# Reshaping a nanobody's interface with a cupin domain protein

The surface this nanobody covers runs from a proline-rich loop, across a helix bearing a tryptophan, to a loop rich in glycine and aspartate. It belongs to a cupin domain-containing protein from Microbacteriaceae.

Target sequence: MKTVITAETADGRSIVAREERPIELVASGFPQFGNVPLDASDGPIPLPNDGTRHRNPSFFPPAGGYRFFLLRIDPQNNEPTEPPSVDQWAEAEAMFPGLFSGYGDDGLERTDTVDFGYVVEGSATLVLGDGSETRLEAGDAFVQNGTRHRWYNPGDAPATLVIVITGQPRG

Starting nanobody (VHH): EVQLVESGGGLVQAGGSLGLSCSASGLTGSFYITGWYRQAPGKQREFVARITVFGSTDYADTVKGRFTISRDNAKNTVYLQMNSLKPEDTAVYYCSSLWGAGPRYWGQGTLVTVSS

All structures and outcomes here are computed, with no binding measured. Residues are numbered sequentially along each chain, not by an antibody scheme. Each round alters the incumbent, the best design so far, and is compared with it.

## Round 1: G29L + S30Y

The CDR1 pair G29L + S30Y ranks far worse, and no reliable complex is predicted. In the incumbent, G29 grazes target residues E82 to S85, while S30 hydrogen-bonds through its backbone to target P84 and W89. Such a close approach may leave little room for larger side chains, though either substitution could be responsible.

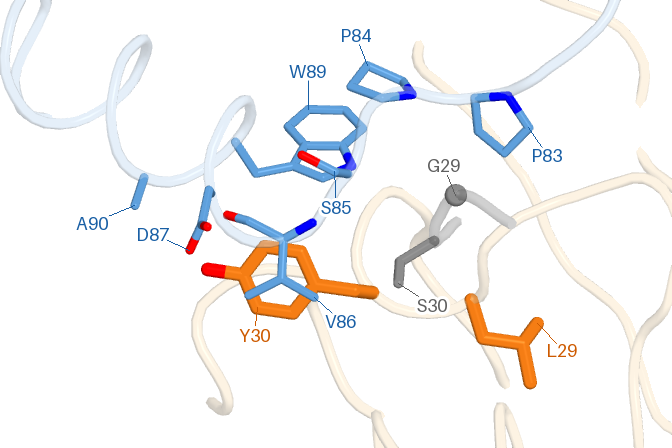
G29L + S30Y laid onto the incumbent's pose near target P83 to V86 and W89, with old side chains gray, new ones orange and target residues blue. Only one of the repeated predictions is pictured each time, with dashes for its possible hydrogen bonds; the discussion ignores those that don't recur across predictions.

## Round 2: I33P + R104G

Combining I33P in CDR1 with R104G in CDR3 is predicted to be severely damaging. Binder I33 only brushes target Y103 to D105, and binder R104 hydrogen-bonds to the backbone of target D105. Glycine removes that bond and proline may distort CDR1, but the variant has no dependable pose to inspect.

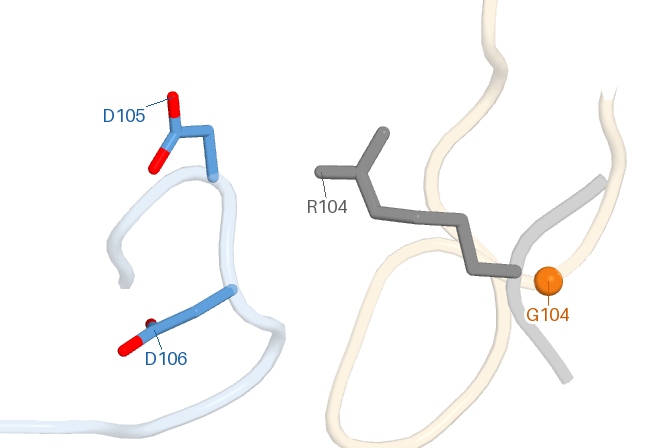
R104G overlaid on the incumbent's pose beside target D105 and D106.

## Round 3: S30R + I33E

S30R + I33E ranks far below the incumbent, with no convincing placement on the target. Arginine adds bulk where the serine lies close against target P84. Glutamate brings a negative charge toward target D105, so crowding and repulsion are both plausible.

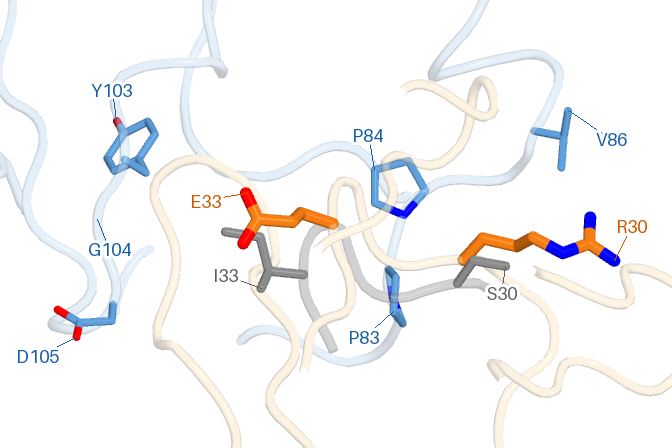
S30R + I33E with target P83, P84, V86 and Y103 to D105.

## Round 4: S30F

On its own, S30F is predicted to be highly damaging, and the binding mode becomes uncertain. Phenylalanine retains the backbone groups that serine uses to bond with target P84 and W89. The likelier problem is fitting the ring, or losing the serine hydroxyl.

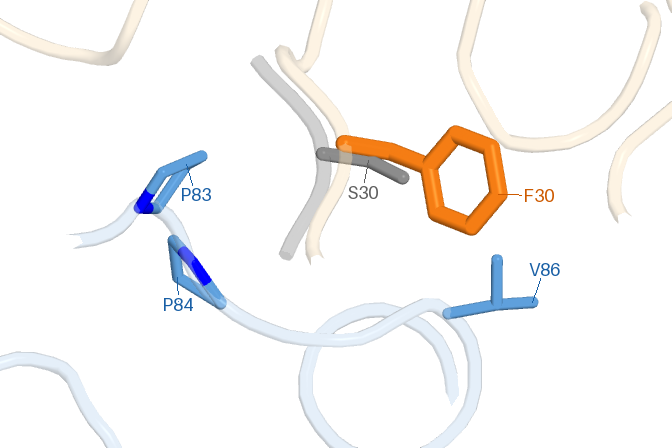
S30F beside target P83, P84 and V86.

## Round 5: G29E

G29E ranks far worse and yields no trustworthy complex. The glycine's light contact with the target's proline-rich loop evidently does not make it free to change. Glutamate adds bulk, restricts the backbone and brings like charge near target E82, any of which could matter.

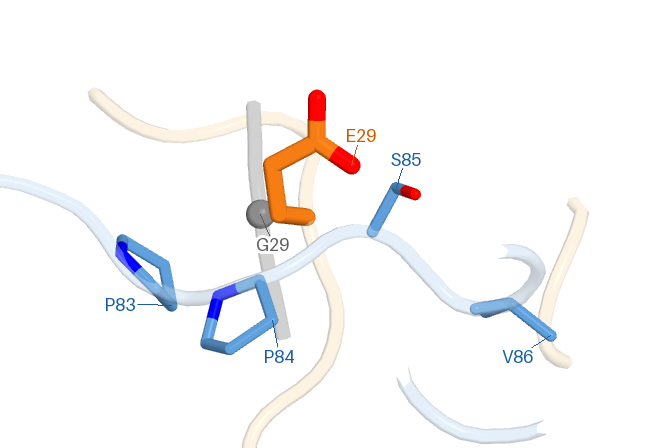
G29E alongside target P83 to V86.

## Round 6: G29Y + V53Y

With G29Y + V53Y, the design ranks far worse and lacks a credible pose. In CDR2, V53 normally rests against target V86 and W89, where tyrosine may be too large. However, every variant replacing G29 has fared badly, so the effect of V53Y cannot be separated.

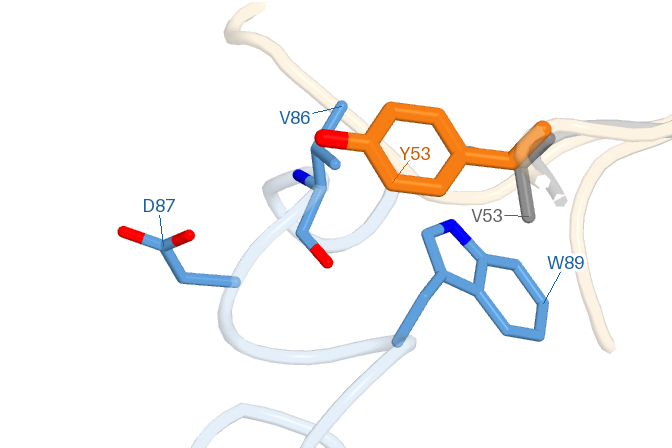
V53Y superimposed on the incumbent's pose near target V86, D87 and W89.

## Round 7: G26F + R104V

G26F + R104V ranks better and becomes the incumbent. In CDR1, F26 skims target E82 just as the glycine did. Binder V104 trades the arginine's hydrogen bond to target D105 for packing against target D106. Elsewhere, binder F54 gains contact with target A90, and binder A101 with target Y103.

A subtle reseating may explain the gain, though neither substitution can take sole credit. The arginine's bond appears dispensable, which casts some suspicion on I33P in round 2.

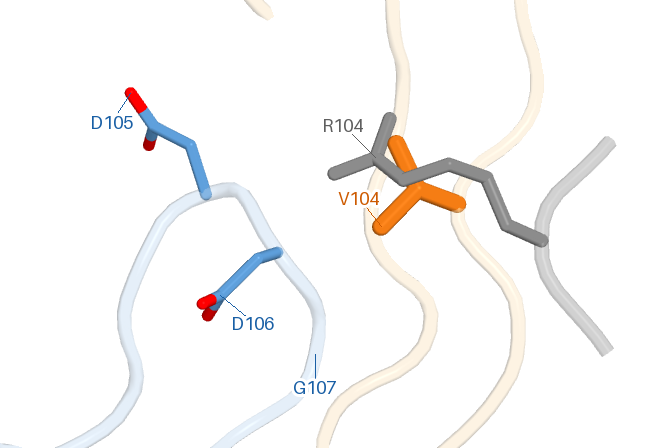
R104V next to target D105, D106 and G107.

## Round 8: W99L

The CDR3 substitution W99L ranks worse, so tryptophan stays. Its broad ring lies along target P80 to P84, whereas leucine reaches only P83. Binder N73, in the framework, also loses contact with target V86. Aromatic faces stack well against proline rings, and leucine probably covers too little of this loop.

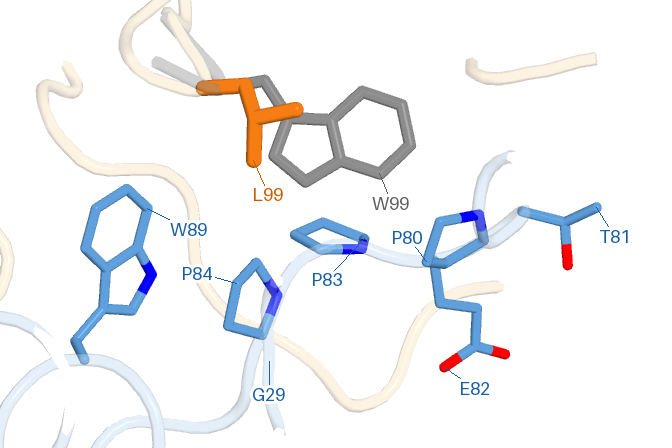
W99L against target P80 to P84 and W89.

## Round 9: F54H

F54H, in CDR2, is predicted to be strongly damaging, leaving the nanobody's position unresolved. Phenylalanine sits against W89, A90 and E93 on the target helix. Histidine is also aromatic, but smaller and more polar, which suggests that this site needs a hydrophobic ring.

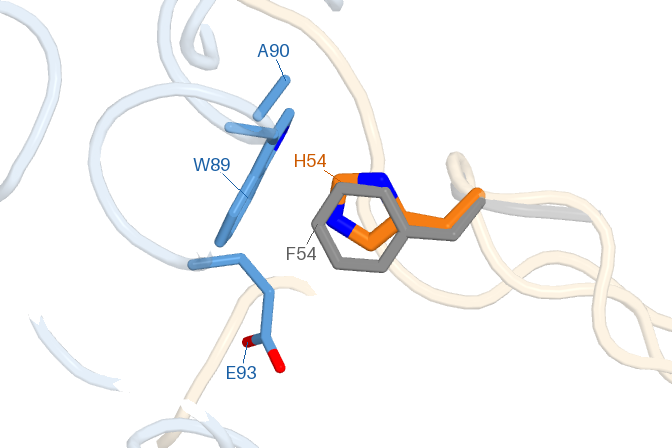
F54H placed on the incumbent's pose beside target W89, A90 and E93.

## Round 10: L27H + Y32T

The CDR1 pair L27H + Y32T ranks far worse, and the model settles on no reliable arrangement. L27 normally leans on target E82 and P83, and Y32 on target W89 and F100. Histidine makes the first site more polar and threonine strips the ring from the second, so either could weaken the packing.

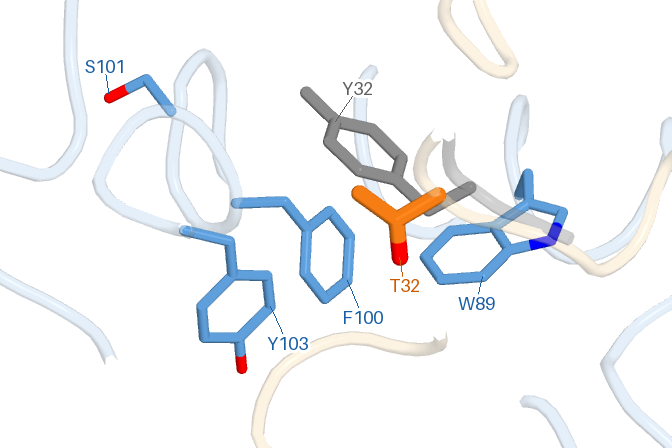
Y32T laid onto the incumbent's pose near target W89, F100, S101 and Y103.

## Round 11: V53M

V53M alone ranks far worse. Methionine meets the same target residues as valine, V86 and W89, so the contacts do not explain the drop. A compact side chain may simply fit better, a reading consistent with the tyrosine variant in round 6.

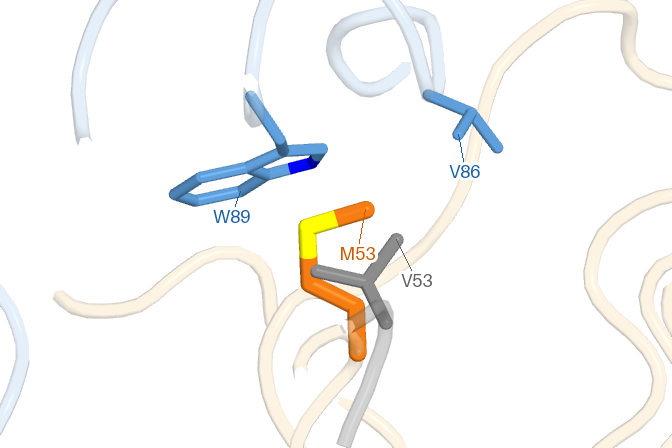
V53M facing target V86 and W89.

## Round 12: G100P + G102M

In CDR3, G100P + G102M is predicted to be advantageous, and both substitutions are carried forward. Binder G100 makes only glancing contact with target W89 and Y103, but proline nestles against both and against target F100. Binder M102 reaches target E79, where the glycine merely grazed target G107. Binder A101 loses its contact with target Y103.

Proline plausibly fills an aromatic hollow while stiffening the loop, and methionine adds contact surface. Their separate contributions are unknown.

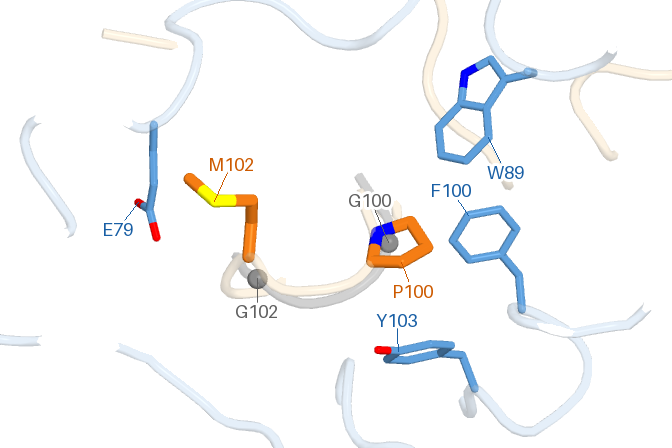
G100P + G102M with target E79, W89, F100 and Y103.

## Round 13: S30Y

Tested singly on the new incumbent, S30Y ranks far worse. The backbone hydrogen bonds to target P84 and W89 survive, and the ring adds contact with target S85 and V86. Meanwhile, binder V53 loses target V86 and binder W99 loses target T81. The ring may gain its place by disturbing its neighbors, in keeping with the poor results for every large residue tried here.

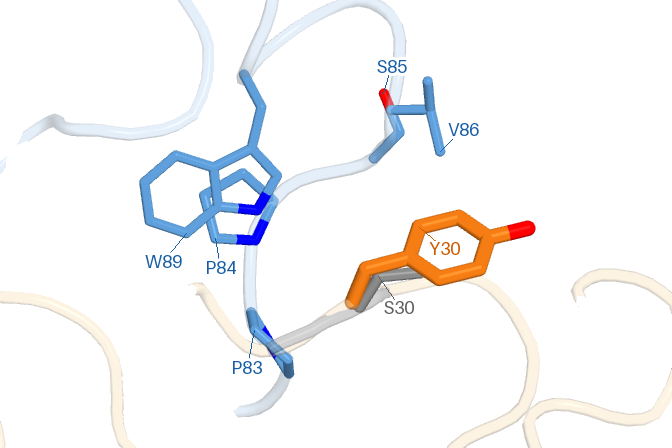
S30Y beside target P83 to V86 and W89.

## Round 14: I33R

I33R ranks better and joins the incumbent. The isoleucine has no consistent contact with the target. Arginine hydrogen-bonds to the backbone of target Y103 and G104 and forms a salt bridge with target D105. A long, positively charged hydrogen-bond donor appears to suit this acidic loop, offering what the proline and glutamate of earlier variants cannot.

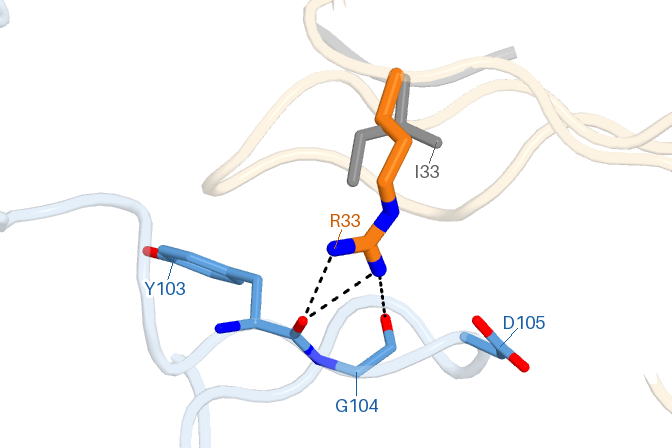
I33R with target Y103, G104 and D105.

## Round 15: M102F

M102F is predicted to be tolerated, ranking about level with the incumbent, so methionine is kept. Both side chains lie against target E79. Binder P103 gains contact with target R150, without a clear benefit. The position seems to accept either hydrophobic shape.

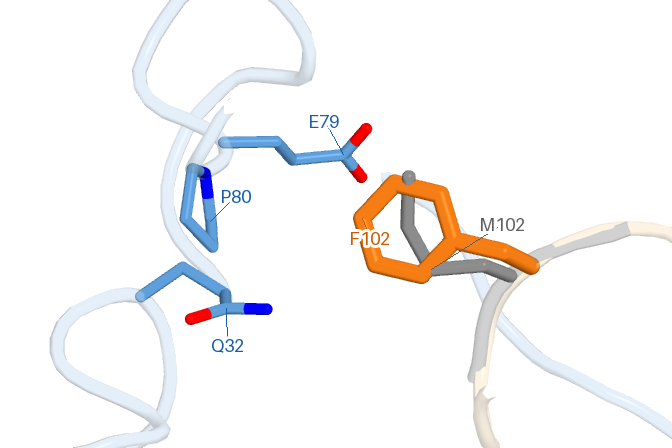
M102F near target Q32, E79 and P80.

## What this target wants from a binder

The best design carries G26F + I33R + G100P + G102M + R104V. It ranks far better than the start, and its interface is predicted with confidence.

Final sequence: EVQLVESGGGLVQAGGSLGLSCSASFLTGSFYRTGWYRQAPGKQREFVARITVFGSTDYADTVKGRFTISRDNAKNTVYLQMNSLKPEDTAVYYCSSLWPAMPVYWGQGTLVTVSS

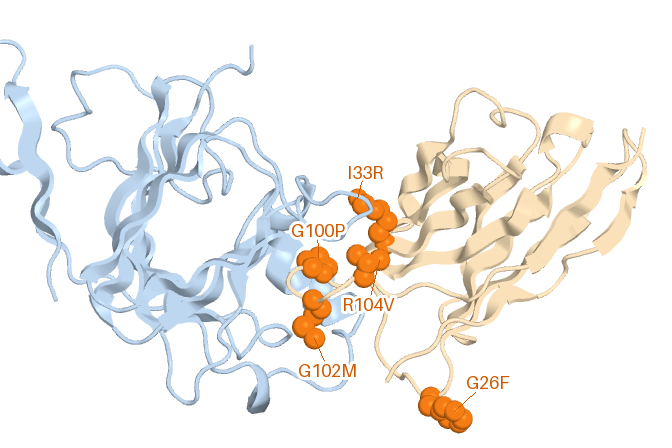
The whole final complex, with the target pale blue, the binder pale orange and side chains that differ from the start as orange spheres.

Along the target's proline-rich loop, the predictions favor a broad aromatic at binder position 99 and a close-fitting CDR1. Binder L27 and F31 supply packing, while T28, G29 and S30 supply hydrogen bonds. Glycine at 29 and serine at 30 are best left alone, since every variant enlarging them ranks far worse.

Around target W89, the models favor well-fitted nonpolar surfaces: the binder's compact V53, the rings of Y32 and F54, and P100 among the target's aromatics. Lengthening position 53, making 54 more polar or shrinking 99 is predicted to be damaging.

At target D105, the predictions favor positive charge and hydrogen-bond donors, provided by binder R33, R50 and Y37, and argue against an acidic residue at 33. Nearby, binder position 104 accepts valine against target D106, and at target E79, binder position 102 takes methionine or phenylalanine. Added bulk is favored only where it reaches the target without unsettling the existing fit.